Biochemist: The target is a fungal ADF-H domain-containing protein, with this sequence: MADVSDPAIQAAYEDVRSDAKPTNWLLLDYGEKGDKLSVTATGEGGLDELKSKLDDSRASYGYARIEYAVDVESKRVRMVYIIWIGKDVKVMRRGKTSVQSADVKKVLHSFSLEIPASTREELDEKAVVERLKKYTGANYGAGR

The starting minibinder is: SDLDDLRDFAKEIIFAVKDNSEESKATKRSQVRVFRQVVIELIDEVNKSGASEGAKRYFTINAIGLLERVVYYQEKYVN

Computed backbone of the complex, before any changes:
């Protein structure tokens, strides 16, 4: 099982969700050994900044606050959960990352869209926003 | 070793706390598919390595045995 006990994970999650905080993304990475996760990056630069921190040699979990216009006077704020598995990640870490996503969702539990990705193109903000516009309000990570 | 790690991973999948909801069953089916893919890929890596034919056979038999145990768990839990 993934070790998500570091209180910094819950704290970063709360920062990203808060309307009062400028933080709008976080990344979790595994340590060199074992299955302990830690917050390795946060920022205010949105999904593009998050993408710049991803690495082909690492598996990471991401959580991001996405704001987009619905019409000229309406905006929406939605959360996305990202499962990043870089192309150079070894088989065992790849399998464990997929299985242990369930443990991470126990802390990062409120989001509109779950995005498994192995390329930065899969995290293109326009494409993500188009998927979010089709979302009807259900939490896909916790609810299906 | 890779086999020890695979045993630990199999145990993680088998002994994770679950309920009988359709969501829990779907999650378990997905985890078993992931484990199967890991087993297939590790066997391929071992067979392409410089290991002895005995070591290749030993790994393959044990990795398949673990997969069979995980699949058996899925059949009992999900179906």
């Amino acid at each position: 099982m993934a070790d998500v006990s570091d209180p910094a994970i819950q704290a970063a999650y709360e920062d990203v969700r808060s309307d009062a905080k400028p933080t709008n993304w976080l990344l979790l990475d595994y340590g060199e050994k074992g299955d302990k996760l830690s917050v390795t990056a946060t920022g205010e630069g949105g999904l593009d900044e998050l993408k710049s921190k991803l690495d082909d040699s690492r598996a990471s979990y991401g959580y991001a606050r996405i704001e987009y216009a619905v019409d000229v006077e309406s905006k929406r704020v939605r959360m996305v959960y990202i499962i990043w598995i870089g192309k150079d990640v070894k088989v065992m870490r790849r399998g464990k990352t997929s299985v242990q996503s369930a443990d991470v969702k126990k802390v990062l539990h409120s989001f509109s869209l779950e995005i498994p990705a192995s390329t930065r193109e899969e995290l293109d903000e326009k494409a993500v926003v188009e998927r979010l516009k089709k979302y009807t309000g259900a939490n896909y990570g916790a609810g299906r | 070793s890779d086999l020890d790690d695979l045993r630990d991973f199999a145990k993680e999948i088998i002994f994770a706390v679950k309920d009988n909801s359709e969501e829990s069953k779907a999650t378990k089916r997905s985890q078993v598919r992931v484990f199967r893919q890991v087993v297939i890929e590790l066997i391929d890596e071992v067979n392409k390595s410089g290991a002895s034919e005995g070591a290749k056979r030993y790994f393959t038999i044990n990795a398949i045995g673990l997969l069979e145990r995980v699949v058996y768990y899925q059949e009992k839990y999900v179906n």

Structural biologist: All the structures and changes in binding here are predictions, not measurements.

Biochemist: The starting design is our first reference. True or false: the binder replacements D5M/L6H/E41M would favor binding.

Structural biologist: False; they are predicted to disfavor it greatly. In the reference, L6 on binder helix 1 rests against target M92, which D5 only grazes. On helix 2, E41 lies against target V91 and forms a salt bridge with R94. The variant cannot be placed reliably. Losing both a hydrophobic contact and a charge pair could explain that, but no single replacement can be blamed.

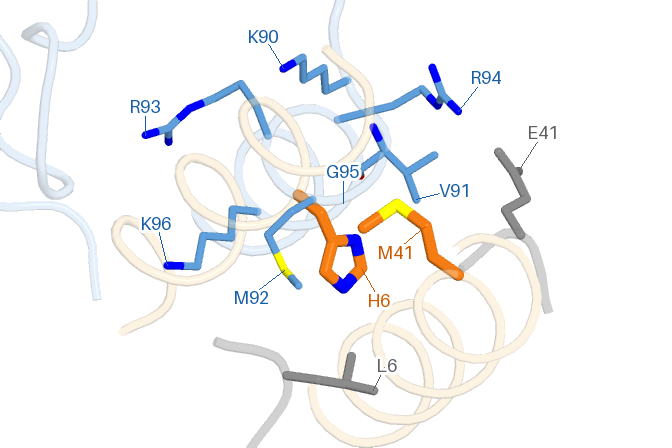
E41M and L6H overlaid on the reference pose, with old side chains gray, new ones orange and target residues, including V91, M92 and R94, blue. Each close-up shows one of several predicted models, with close polar atoms joined by dashes; the text counts only contacts that most of the models share.

Biochemist: Is E41I alone likely to gain or lose affinity?

Structural biologist: It is predicted to lose a great deal. Isoleucine touches target V91 and R94 but cannot pair with the arginine's charge. The binder shifts, gaining contacts that include a hydrogen bond from its S30 to the target's M1 backbone, while its L6 leaves target M92 and its F9 leaves G95 and K96. The salt bridge probably helps hold the binder in register.

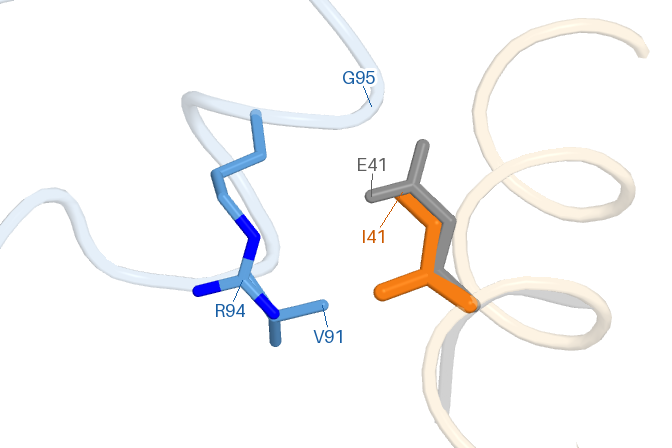
E41I beside target V91, R94 and G95, with the reference laid onto the variant's pose.

Biochemist: Is D2L expected to enhance or reduce affinity?

Structural biologist: It is expected to enhance it, and this becomes the reference. At the start of binder helix 1, aspartate and leucine alike only brush target M92, so the contacts don't explain the gain.

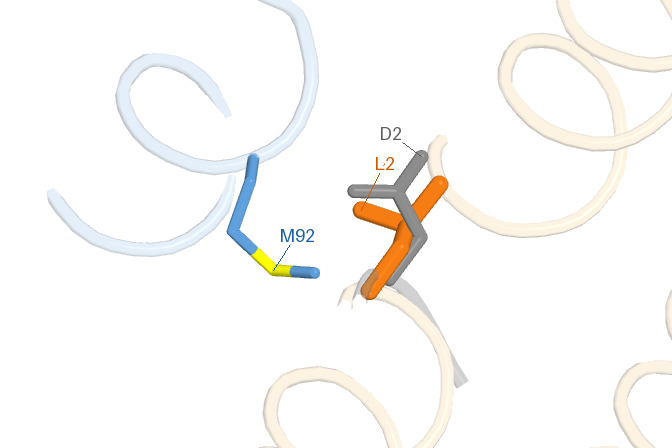
D2L near target M92.

Biochemist: Is the F9G/E12Q/L42A variant a weaker or stronger partner?

Structural biologist: Far weaker, the prediction says, with no dependable pose. In the reference, binder F9 nestles among target M92, G95, K96 and V99, and binder L42 covers target V91. Binder E12 hydrogen-bonds to the target's Q100 and M1 backbone, though it sits near the acidic D35 and D103. Glutamine might ease that repulsion, but glycine and alanine strip away hydrophobic surface, and glycine can loosen a helix.

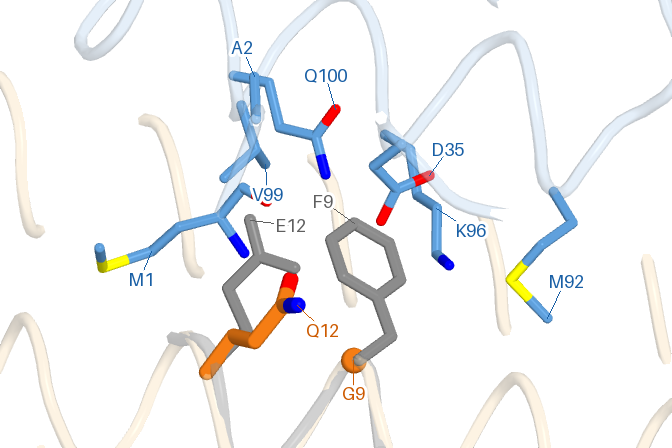
E12Q and F9G overlaid on the reference pose, with target M1, D35, M92, K96, V99 and Q100.

Biochemist: True or false: relative to the reference, K11Q/T27E would favor binding.

Structural biologist: False; predicted binding is about the same, and neither is kept. Binder position 11, on helix 1, has no lasting target contact with either side chain, and position 27, on helix 2, only skims target A102. Binder I13 loses its contact with target V99, at no evident net cost.

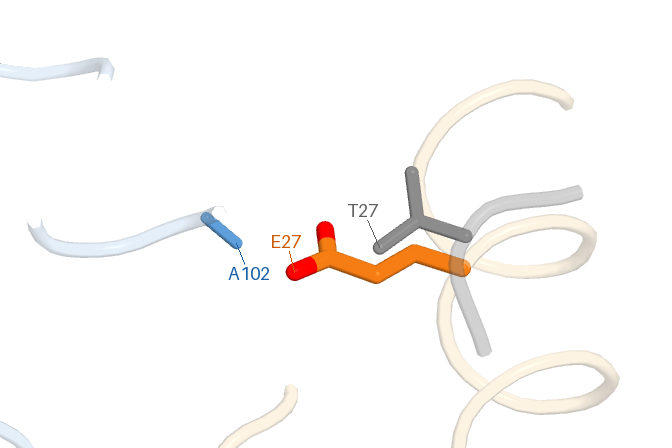
T27E near target A102.

Biochemist: Assess whether F9Y/Q31V/E41L is likely to gain or lose affinity.

Structural biologist: A large loss is predicted, and no trustworthy pose emerges. Tyrosine adds a hydroxyl to the ring lying against target G95 and its neighbors, valine shortens a side chain that meets target V99, and leucine cannot form the salt bridge to target R94. That echoes E41I, although the three effects can't be separated.

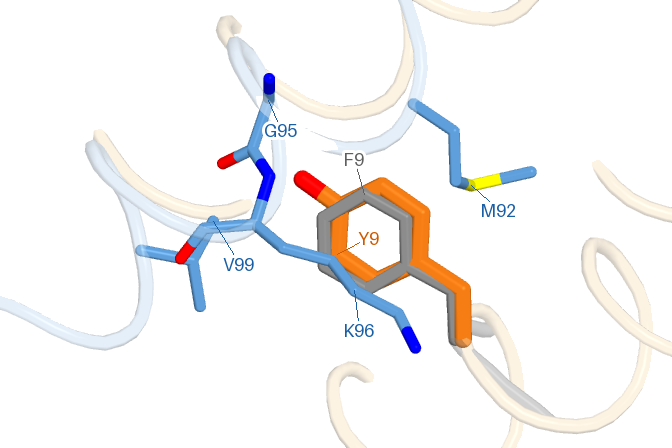
F9Y overlaid on the reference pose, with target M92, G95, K96 and V99.

Biochemist: Is F9Q/T27D/Q31W expected to be affinity-enhancing or affinity-reducing?

Structural biologist: Expected to be strongly reducing, with the binder's placement left uncertain. Glutamine puts a polar amide where phenylalanine covered the target helix from M92 to V99, and tryptophan may be too bulky beside target V99. Binder T27 was only marginally in touch with target A102, so I suspect it less, but that is inference.

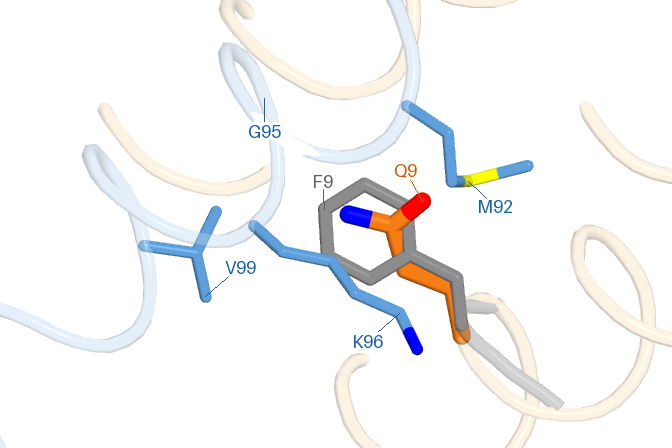
F9Q overlaid on the reference pose, with target M92, G95, K96 and V99.

Biochemist: Does E45Y make a weaker or stronger partner?

Structural biologist: A much weaker one, as modelled. E45, on binder helix 2, only grazes target V91, yet the tyrosine variant has no reliable pose. So slight a contact doesn't account for so large a loss.

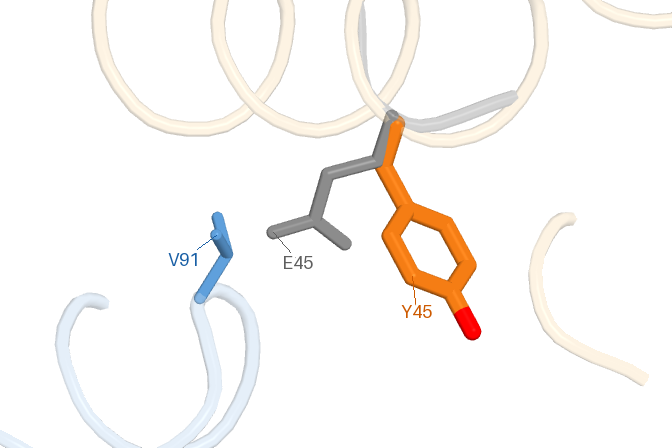
E45Y overlaid on the reference pose, near target V91.

Biochemist: True or false: F9I would favor binding.

Structural biologist: False; it is predicted to disfavor it sharply. Where phenylalanine spans target M92, G95, K96 and V99, isoleucine reaches only K96. Binder V34 also loses hold of target G95 and V99. Binder D5 gains contact with target M92 and a salt bridge to K96, without making up the difference. Hydrophobicity alone seems insufficient: target G95 has no side chain, leaving a shallow space that a flat ring probably fills better than a branched residue.

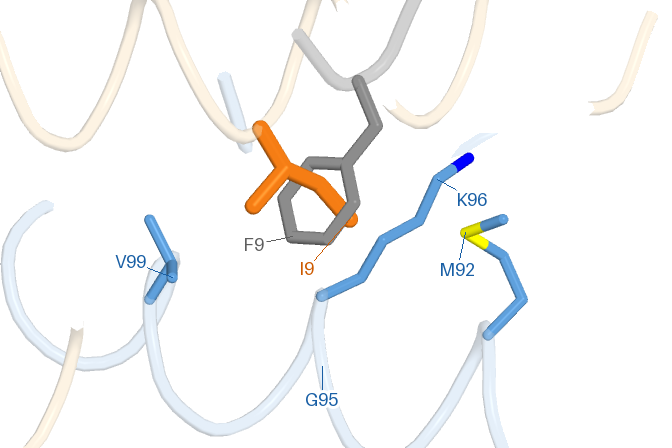
F9I with target M92, G95, K96 and V99.

Biochemist: Is L6K/V34K likely to gain or lose affinity?

Structural biologist: It is expected to lose heavily, and its pose is unresolved. In the reference, binder L6 leans on target M92, and V34 on helix 2 sits against target G95, S98 and V99. Burying lysines on this largely nonpolar surface would presumably be costly, though either replacement could be responsible.

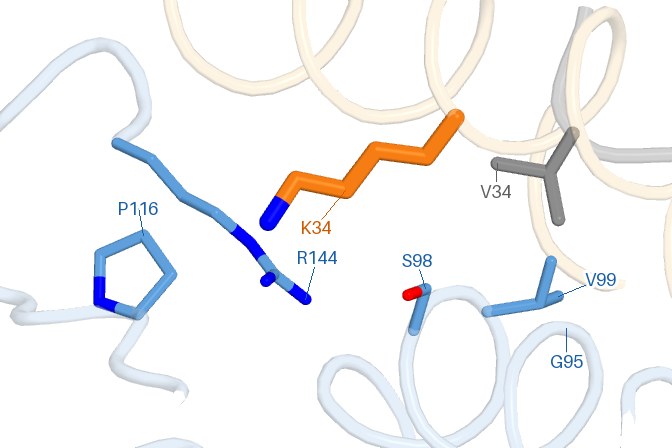
V34K with target G95, S98, V99, P116 and R144.

Biochemist: Would you expect D5N to enhance or reduce affinity?

Structural biologist: Neither, by the prediction, so D5 stays. Both side chains make only glancing contact with target M92, which suggests the negative charge at this binder position matters little.

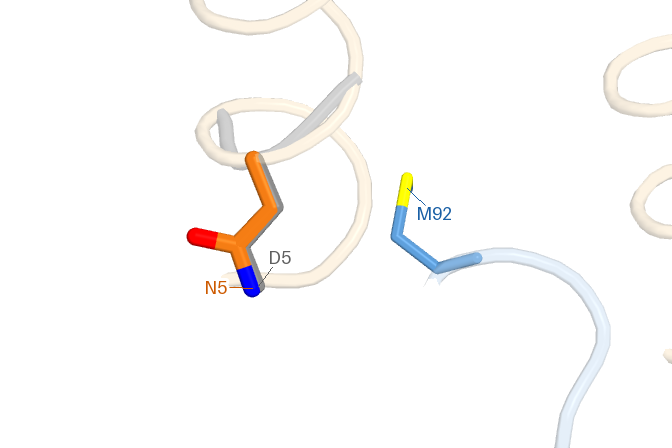
D5N near target M92.

Biochemist: Is the D5E/V17F variant a weaker or stronger partner?

Structural biologist: Stronger, it is predicted, and both replacements join D2L in the reference. Glutamate just brushes target M92, as aspartate did, and binder position 17 on helix 1 has no persistent target contact before or after. Glutamate generally suits a helix better than aspartate, but the contacts reveal neither the cause nor which replacement helps.

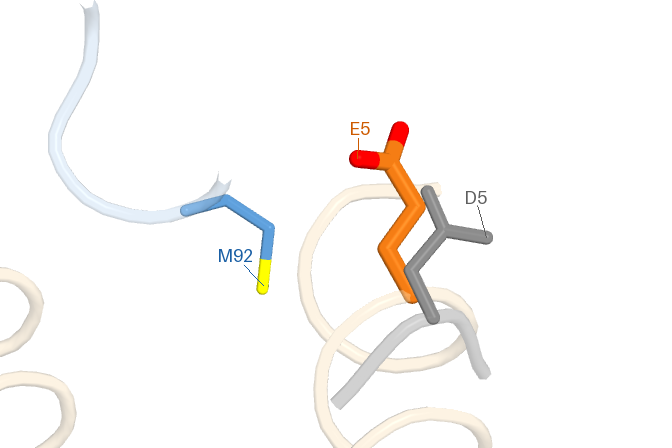
D5E near target M92.

Biochemist: True or false: against that reference, E5R/N20H/E45R would favor binding.

Structural biologist: False; computed binding is far worse, and the pose is different. The two binder glutamates lightly touched target M92 and V91. Now binder R5 hydrogen-bonds to target S101 and the S98 backbone and pairs with E114, while binder R45 meets target M1 and pairs with D103. Each arginine also lies near a positive target residue, K105 and K106 respectively. Binder loop position 20 still has no stable contact. The new salt bridges apparently cannot repay the loss of the original fit.

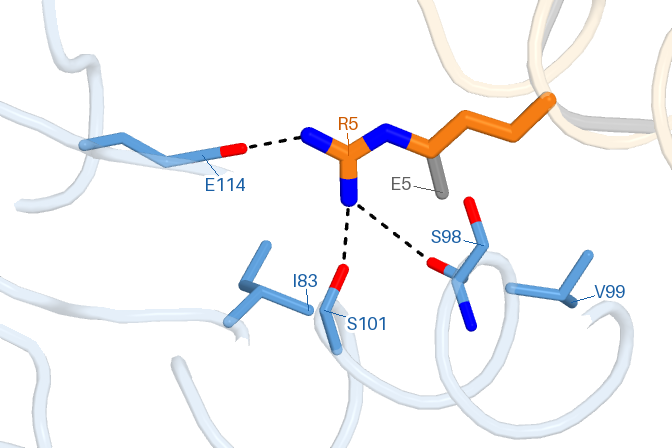
E5R with target S98, S101 and E114, with the reference laid onto the variant's pose.

Biochemist: Assess whether N20E/E23L/Q31H is likely to gain or lose affinity.

Structural biologist: It is predicted to gain, and all three enter the reference. Histidine lies against target V99, as glutamine did. In the binder loop, position 20 remains without a steady partner. Binder E23 paired with target R144 in the starting design but has no stable contact going into this round, and leucine there just reaches target A102. That small nonpolar touch might help, though none of the three can be singled out.

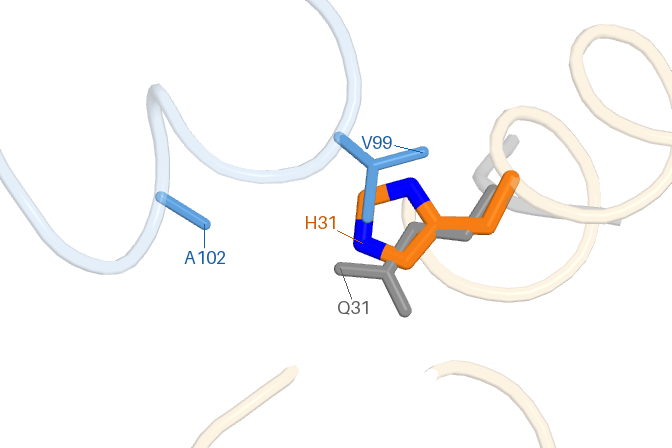
Q31H with target V99 and A102.

Biochemist: Is V34T/R57E expected to be enhancing or reducing?

Structural biologist: Expected to be neither, so the reference stands. Threonine has nearly valine's shape and keeps the contacts with target G95 and V99, though not S98. Binder position 57, on helix 3, doesn't engage the target with either charge.

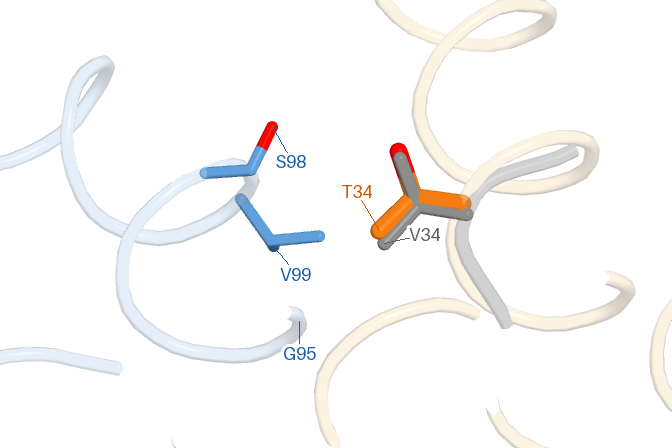
V34T with target G95, S98 and V99.

Biochemist: Is the E5Y variant a weaker or stronger partner?

Structural biologist: Weaker, according to the prediction, so E5 stays. Tyrosine only skims target M92, just as glutamate does. The ring brings no extra packing, and the contacts leave the loss unexplained.

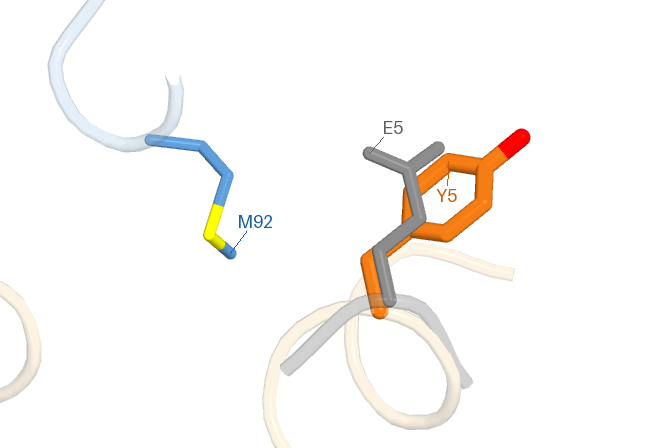
E5Y near target M92.

Biochemist: True or false: V34Y/E45I would favor binding.

Structural biologist: False; modelled binding is essentially unchanged, and neither is kept. Tyrosine retains valine's contacts with target S98 and V99 but gives up G95. Isoleucine, like glutamate, hardly reaches target V91. Unless the two effects cancel, binder position 34 tolerates a larger residue, and the E45Y result is unlikely to reflect lost charge alone.

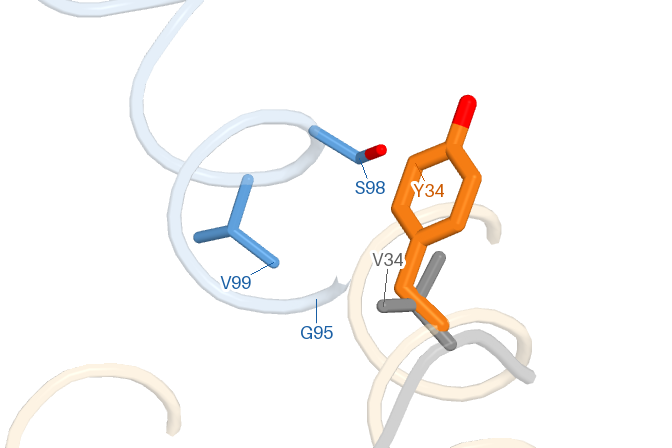
V34Y with target G95, S98 and V99.

Biochemist: Which design ranks highest overall?

Structural biologist: The one carrying D2L/D5E/V17F/N20E/E23L/Q31H. It is predicted to bind far better than the start, with a confidently modelled interface. Its sequence is: SLLDELRDFAKEIIFAFKDESELSKATKRSHVRVFRQVVIELIDEVNKSGASEGAKRYFTINAIGLLERVVYYQEKYVN

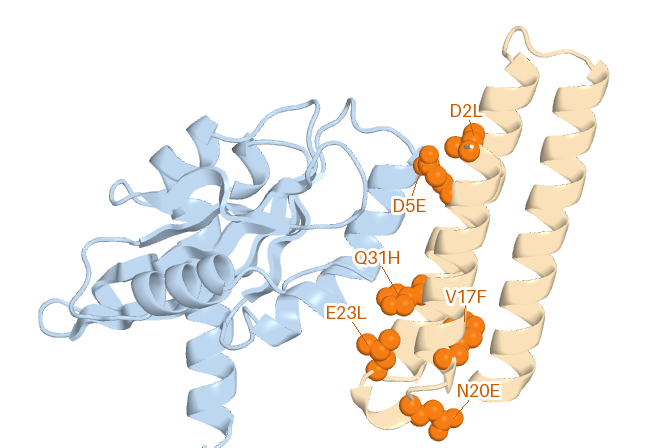
The whole final complex, with the target pale blue, the binder pale orange and side chains that differ from the start as orange spheres.

Biochemist: What does this target want from a binder?

Structural biologist: The predictions favor two helices presenting a mostly hydrophobic face to the target's helical stretch from V91 to V99. The clearest preferences are phenylalanine at binder position 9, over target G95, and glutamate at 41, paired with target R94. Isoleucine alone at either position brings a large predicted loss.

Around them, binder L6 covers target M92, binder V38 and L42 cover V91, and binder I13, H31 and V34 meet V99. Binder E12 and F15 lie against target M1, with E12 also hydrogen-bonding to its backbone and to target Q100. These roles rest on modelled contacts, since no replacement isolates them. Position 34 appears to accept valine, threonine or tyrosine.

The predictions disfavor removing the ring or the salt bridge, lysines at binder positions 6 and 34 together, the combination with arginines at 5 and 45, and tyrosine at either of those two. The favored variants keep the central contacts and differ mostly at the edge of the interface or beyond it.